User: The target is an exopolysaccharide biosynthesis protein from Bacillota, possibly a single domain: MGKVKNVIIKINDKLEKRKLRQNLKSTDFTIISNNCWGSFTYQKYGIEYKSPTVGLYILGHDFVKLCANWEVYFKYKLEFIPWEQASYYYALVNEKPYPVARLRDIEIYFMHYHSEKEAADKWYRRIKRINPEHMIFKLSQREECSKRDIENFMQLPLKHKVCFAYDKVDGTINIPELKGFSGDEMKTINRYYDDLTILNE

The starting design is an 80-residue minibinder: GAEYTPRQQAFLDASRQFSETDDLDTRKALARKLVDLILQFAEDDARDGVPQDDDTSAEYRQLARQLRTYFEQHGLLPPQ

Structure prediction before any mutation:
Amino acid sequence: MGKVKNVIIKINDKLEKRKLRQNLKSTDFTIISNNCWGSFTYQKYGIEYKSPTVGLYILGHDFVKLCANWEVYFKYKLEFIPWEQASYYYALVNEKPYPVARLRDIEIYFMHYHSEKEAADKWYRRIKRINPEHMIFKLSQREECSKRDIENFMQLPLKHKVCFAYDKVDGTINIPELKGFSGDEMKTINRYYDDLTILNE
Amino acid sequence: GAEYTPRQQAFLDASRQFSETDDLDTRKALARKLVDLILQFAEDDARDGVPQDDDTSAEYRQLARQLRTYFEQHGLLPPQ
Repeated sequence: MGKVKNVIIKINDKLEKRKLRQNLKSTDFTIISNNCWGSFTYQKYGIEYKSPTVGLYILGHDFVKLCANWEVYFKYKLEFIPWEQASYYYALVNEKPYPVARLRDIEIYFMHYHSEKEAADKWYRRIKRINPEHMIFKLSQREECSKRDIENFMQLPLKHKVCFAYDKVDGTINIPELKGFSGDEMKTINRYYDDLTILNE
Repeated sequence: GAEYTPRQQAFLDASRQFSETDDLDTRKALARKLVDLILQFAEDDARDGVPQDDDTSAEYRQLARQLRTYFEQHGLLPPQ
């Protein structure tokens, strides 16, 4: 509550992040993530976002398309659409609307953005930070992500990829708890997987 | 695995001790130590040069200034 406590909390947080970074071979990695796992991973280590896919959601089928051809997809322009026209529109009925954009034939759900301008400005700025020499592709099986989507993702020729799935698919990390999940995904995944495995790959 | 450095551990210990003591002379000594350690972290960060890290020396220096101002206002450090 006091000013001293607030400063100490901030310093302690920075010290923890500096300590955790000592376990990383590099901090210059781009995480392409279908959900907020990527942004929370950057936050865990106190690393500036080096990816456009932060604070957002991408449907399973769309994410496979994005990963299969990411160099081309990141050159397309965002075309914002009314939230009522989004494929996953029914999920927005009970929540404050957030920007939704089409990127050619896929949809980007900017769940943690306040405006279309903020979403676009941050998307294009962060694309410039992509490190094509160290791309990590991460898929979590969540809403609107089928077993077939997981299978297709695992067949992509991606040098560094990891998939957390509740369906059993060869090569994935099987996490049954993700089915219908509404809790802390980072904490749940950490019981099954050490993120240093992919971050230091 | 990663461990805190001795300087980092000294800060964690000093911050805990500051929260636990009511002794004025001890609080004055800890107030000086806390500010000095934060400034040392700022110097360490500048030397290591992590350009895209939120833990810049400027942020450490700002936090040190905030804490020094508070301690001066509450009689724990002499005014500058």

Where do they meet?

Advisor: The binder's three helices and opening loop lie along a helical stretch of the target, where hydrophobic Val4, Val7, Ile8, Ile11 and Leu15 are bordered by Lys14, Arg18 and Lys19. Every structure and binding outcome here is predicted, not measured. Each design is compared with the reference, the best so far.

User: What does Phe11Ile do in the binder's first helix?

Advisor: It ranks worse. Phe11 rests against target Ile11 and Leu15, and the variant has no reliable pose. The smaller isoleucine may be unable to span both.

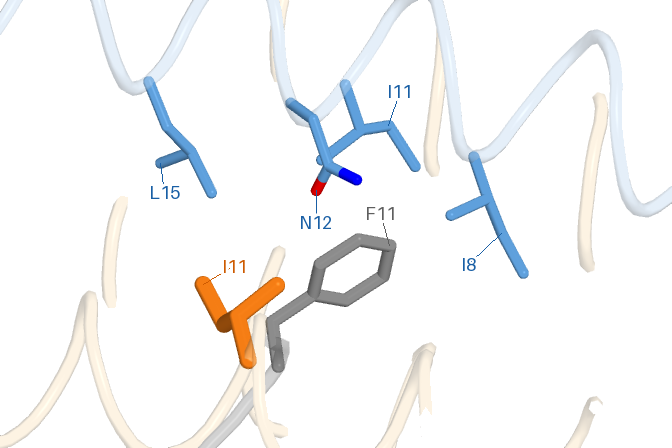
Phe11Ile, old side chain gray and new orange, with target Ile8, Ile11, Asn12 and Leu15 in blue. Only one of the repeated predictions is pictured each time, with dashes for its possible hydrogen bonds; some don't hold up in repeat predictions, and the text doesn't count them.

User: And Leu67Phe, in the third helix?

Advisor: This is predicted to destabilize the complex. Leu67 fits against target Val4 and Val7. A rigid ring might crowd them, though the new arrangement is uncertain.

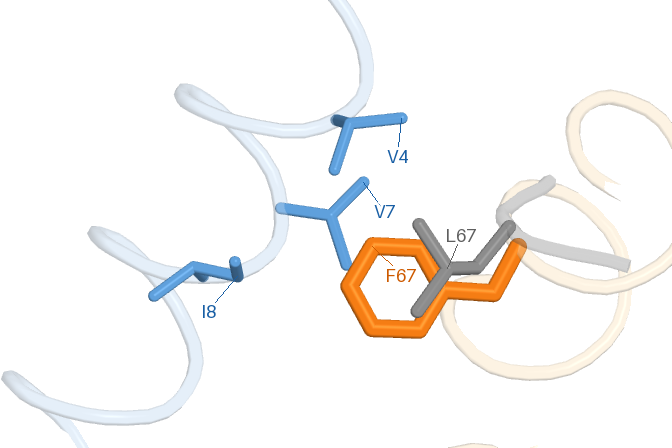
Leu67Phe beside target Val4, Val7 and Ile8.

User: How about Glu59Ile, in the same helix?

Advisor: The design ranks worse. Glu59 lies against target Lys14 and forms a salt bridge with it. The variant cannot be placed confidently, but losing that charge pair is a plausible cause.

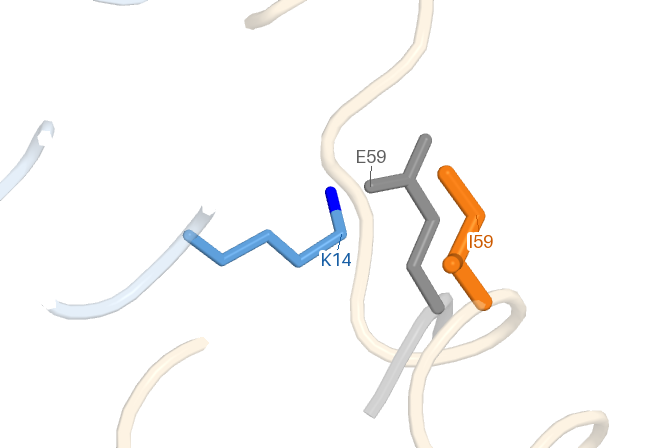
Glu59Ile beside target Lys14.

User: What if Gln52Asp and Tyr60Trp come together?

Advisor: They rank worse. Gln52, in the loop between the second and third helices, only grazes target Ile47 and Glu48, while Tyr60 in the third helix covers target Ile11 and Lys14. Tryptophan could be too bulky, but the new pose is unreliable and neither change is isolated.

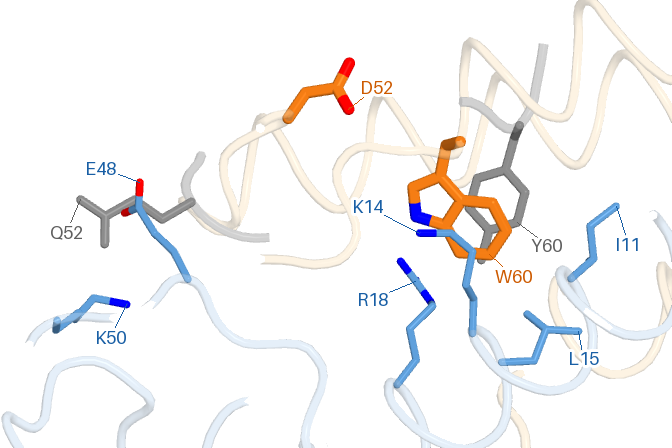
Tyr60Trp and Gln52Asp with target Ile11, Lys14, Leu15, Arg18, Glu48 and Lys50.

User: How does Ile38Asp fare, in the second helix?

Advisor: It is predicted to destabilize the complex. Ile38 meets target Ile11, and no dependable pose emerges with aspartate. Stripping water from a charge to set it against a hydrophobic side chain is probably costly.

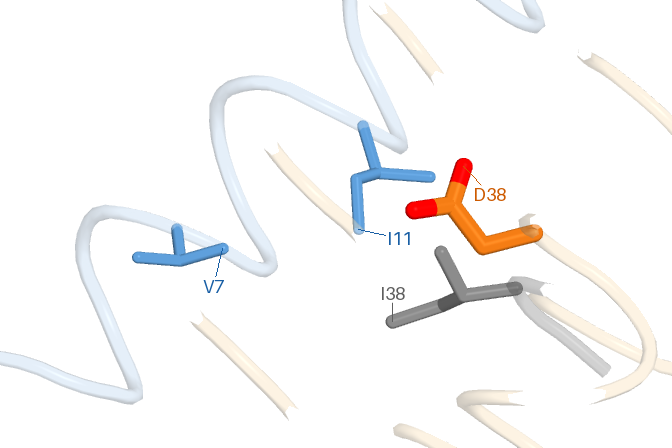
Ile38Asp near target Val7 and Ile11.

User: And Gln8Trp, in the first helix?

Advisor: That ranks worse. Gln8 leans on target Leu15, and tryptophan's contacts are unresolved. Even beside a leucine, a large hydrophobic ring need not fit.

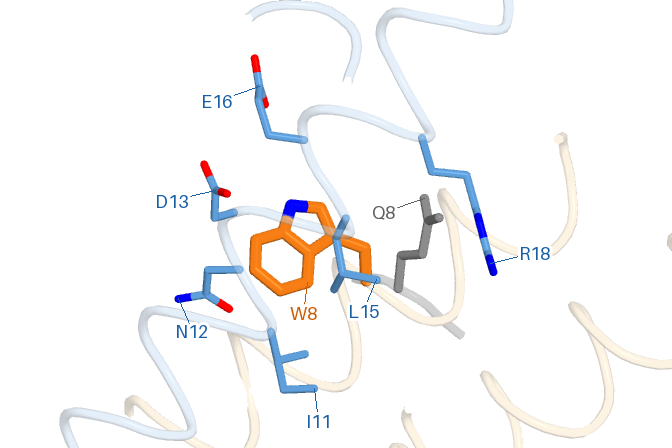
Gln8Trp laid onto the reference pose, with target Ile11, Asn12, Asp13, Leu15, Glu16 and Arg18.

User: What about Ala2Thr with Tyr60His?

Advisor: The pair ranks worse. In the opening loop, Ala2 touches target Lys19, and its backbone hydrogen-bonds to target Asn23. The variant's pose is uncertain. Both designs replacing Tyr60 lose, suggesting that tyrosine suits target Ile11 and Lys14, but each includes another change.

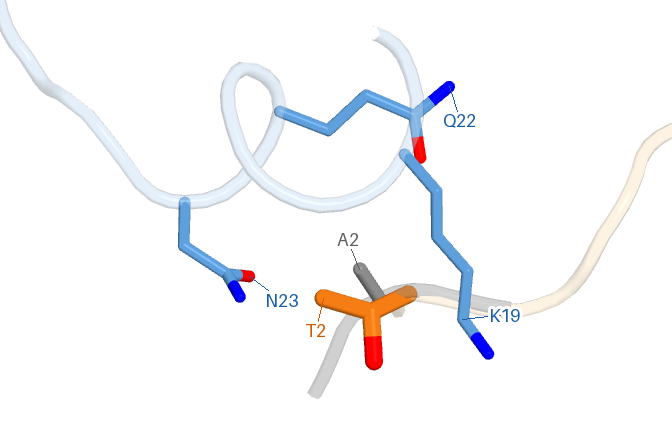
Ala2Thr with target Lys19, Gln22 and Asn23.

User: And Tyr4Leu with Glu59Leu?

Advisor: Together they are predicted to destabilize the complex. Loop residue Tyr4 contacts target Leu15 and Lys19 and hydrogen-bonds to target Glu16. No trustworthy pose results, but leucine side chains can supply neither that bond nor Glu59's salt bridge, so either loss could matter.

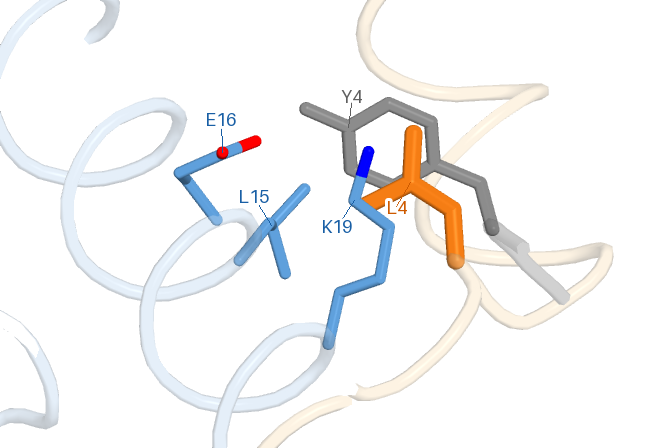
Tyr4Leu laid onto the reference pose, with target Leu15, Glu16 and Lys19.

User: What happens with Gln8Ile and Ile38Tyr?

Advisor: This design ranks worse, so the start remains the reference. The original residues meet target Leu15 and Ile11 respectively, and their replacements cannot be located reliably. Either new shape may fit poorly.

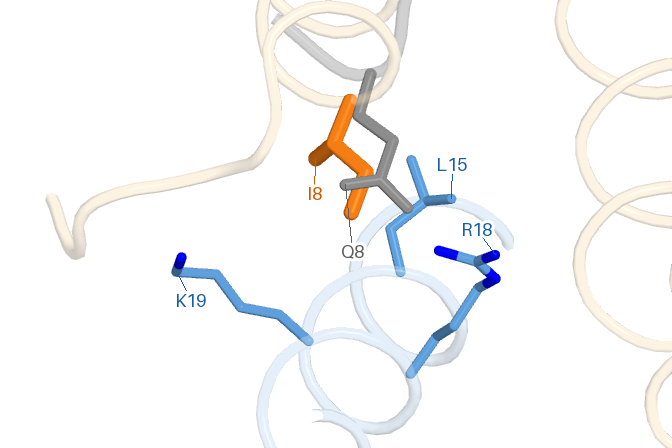
Gln8Ile near target Leu15, Arg18 and Lys19.

User: How about Asp55Arg with Tyr70Leu?

Advisor: It ranks better, and both changes enter the reference. Loop position 55 has no consistent target contact before or after. In the third helix, Leu70 keeps tyrosine's contacts with target Lys3 and Val4. Binder His74 now touches target Met1 and hydrogen-bonds to its backbone, while binder Phe18 leaves target Val4 and binder Phe41 leaves target Ile11. The smaller leucine may let the helix settle differently, though neither change can be credited alone.

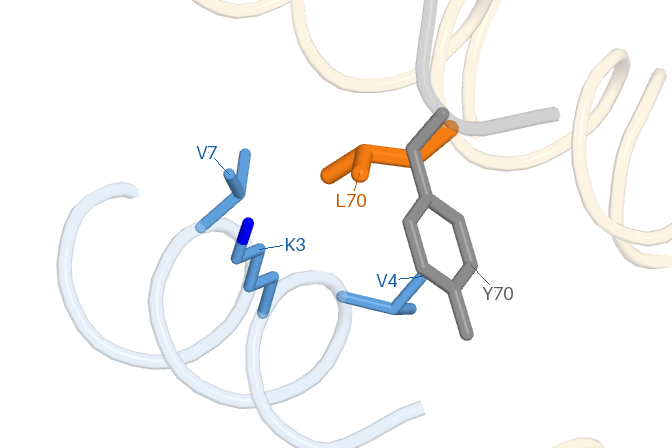
Tyr70Leu with target Lys3, Val4 and Val7.

User: What does Asp53Gly do in the loop?

Advisor: It is predicted to stabilize the complex and is carried forward. Asp53 has no lasting target contact, and glycine only brushes target Arg21 and Gly46. However, binder Asp54 gains a salt bridge and Thr56 a hydrogen bond, both to target Arg18, and binder Phe18 reaches target Met1. Glycine's backbone freedom may help its neighbors approach the target.

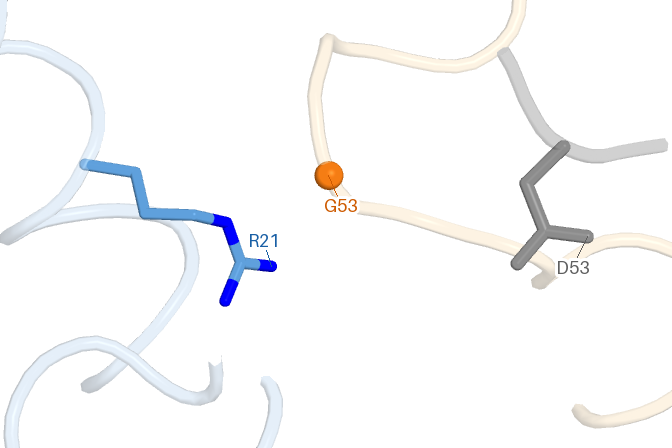
Asp53Gly near target Arg21, with the old binder laid onto the new pose.

User: And Asp45Val with Arg55Asp?

Advisor: This ranks far better and becomes the reference. In the second helix, Val45 gives up aspartate's salt bridge to target Arg18 and hardly touches it. The restored Asp55, unlike arginine, lies against target Arg18 and forms salt bridges with it and Arg21.

Binder Asp48 also pairs with target Arg18, while binder Asp54 loses its bridges to both arginines and Thr56 its hydrogen bond. Binder Ser15 and Phe41 regain target Ile8 and Ile11 respectively. A better-placed set of acids plausibly explains the gain, but the two changes are not separated.

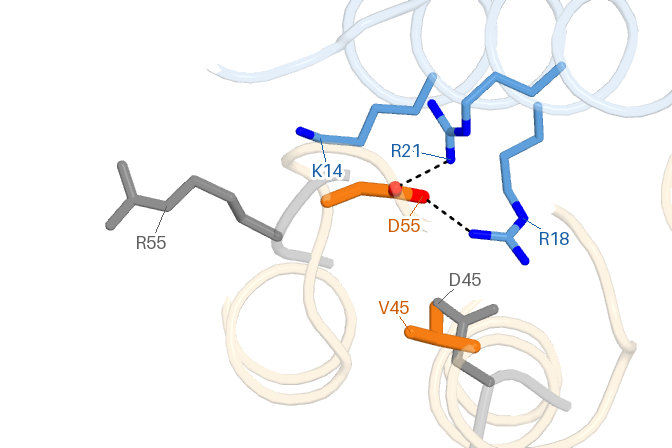
Arg55Asp and Asp45Val with target Lys14, Arg18 and Arg21, the old binder laid onto the new pose.

User: What follows from Ile38Met and Asp55Gln?

Advisor: They rank far worse. Neutral glutamine cannot keep Asp55's salt bridges, and flexible methionine may fit target Ile11 less well than isoleucine. Without a reliable pose, both explanations are tentative.

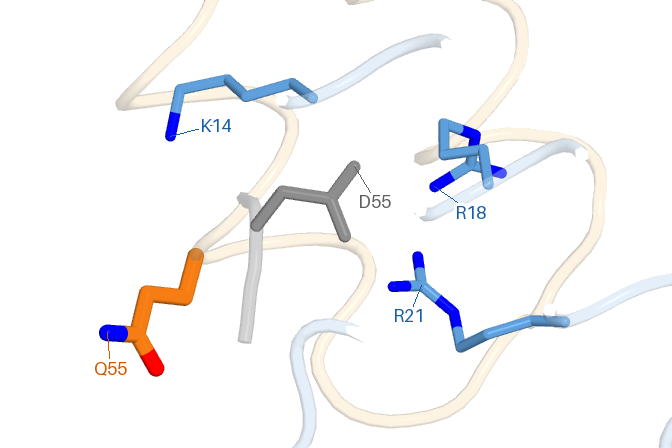
Asp55Gln laid onto the reference pose, with target Lys14, Arg18 and Arg21.

User: How do Arg27Glu and Val50Arg fare?

Advisor: They are predicted to destabilize the complex greatly. In the reference, second-helix Arg27 skims target Met1, and loop residue Val50 rests on target Arg18. The variant docks differently: Glu27 forms salt bridges with target Lys14 and Arg18, and Arg50 has no steady partner. The new bridges apparently do not compensate for the altered fit.

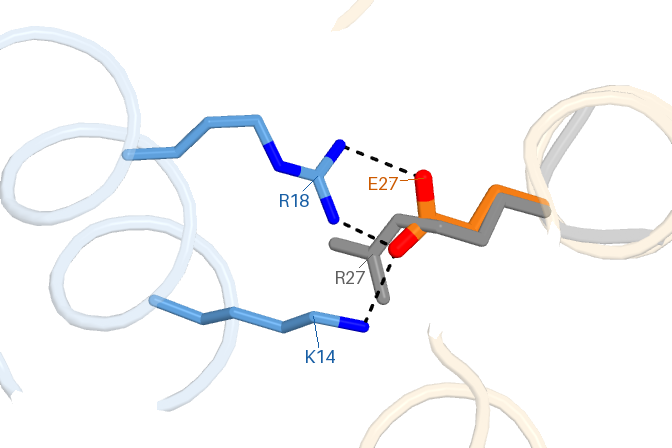
Arg27Glu with target Lys14 and Arg18, the old binder laid onto the new pose.

User: What about Phe18Arg, in the first helix?

Advisor: It ranks far worse. Phe18 sits against target Met1, whereas arginine scarcely reaches target Val4. Binder Leu63 gains target Lys10, but binder Ser15, Val50 and Pro51 lose their interactions with target Ile8, Arg18 and Arg21 respectively, Pro51's being a backbone hydrogen bond. A charge near this hydrophobic patch may unsettle the wider interface.

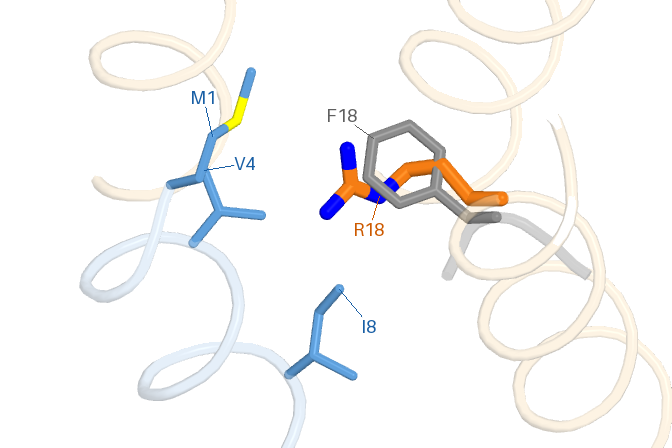
Phe18Arg with target Met1, Val4 and Ile8.

User: And Glu3Arg with Asp55Arg?

Advisor: That design ranks far worse. In the opening loop, Glu3 grazes target Lys19 and Gln22, while Arg3 makes a backbone hydrogen bond to the latter. Arg55 trades aspartate's salt bridges for contact with target Lys14 and a hydrogen bond to target Lys10's backbone. Binder Leu12, Pro51 and Gln52 gain contacts, but binder Phe11, Ser15 and Phe41 lose target Leu15, Ile8 and Ile11 respectively. Arg55 also appears in an earlier winner, where it displaces no steady salt bridge, so its cost may depend on the loop's arrangement.

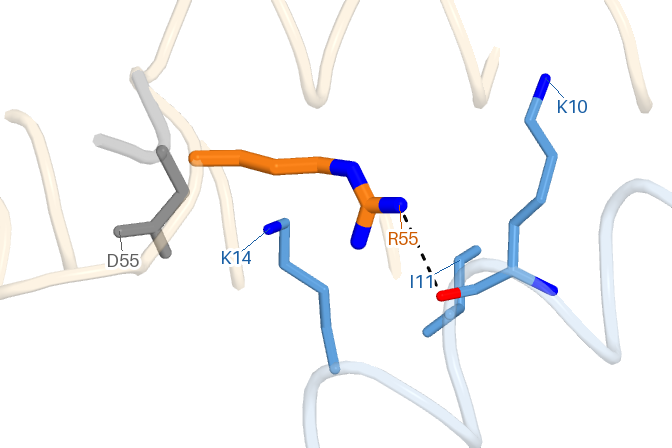
Asp55Arg with target Lys10, Ile11 and Lys14, the old binder laid onto the new pose.

User: Which design is best overall?

Advisor: The one carrying Asp45Val, Asp53Gly and Tyr70Leu, with position 55 back at aspartate. It has a confidently predicted interface and ranks far better than the start: GAEYTPRQQAFLDASRQFSETDDLDTRKALARKLVDLILQFAEDVARDGVPQGDDTSAEYRQLARQLRTLFEQHGLLPPQ

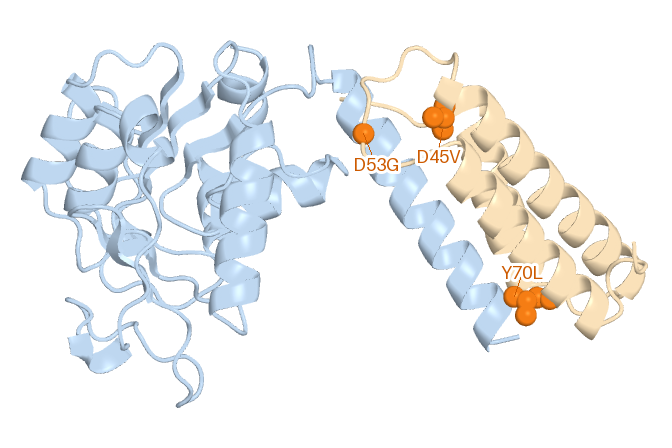
The final complex, target pale blue and binder pale orange, with side chains that differ from the start as orange spheres.

User: What does this target want from a binder?

Advisor: The predictions favor well-fitted hydrophobic cover from target Met1 to Leu15. On the binder, that means aromatic Phe11 and Phe18 and aliphatic Ile38 and Leu67, joined by Phe41, Leu63 and Phe71. Tyr4, Tyr60 and Leu70 also look suitable, though they are varied only in paired changes.

Along the basic edge, they favor acids: binder Glu59 for target Lys14, and binder Asp48 and Asp55 for the target's Arg18 and Arg21 patch, in a loop with glycine at 53.

They disfavor charge at binder positions 18 and 38, bulkier rings at 8 and 67, isoleucine at 11, and removing the acid from 59 or, once the loop engages the target's arginines, probably from 55.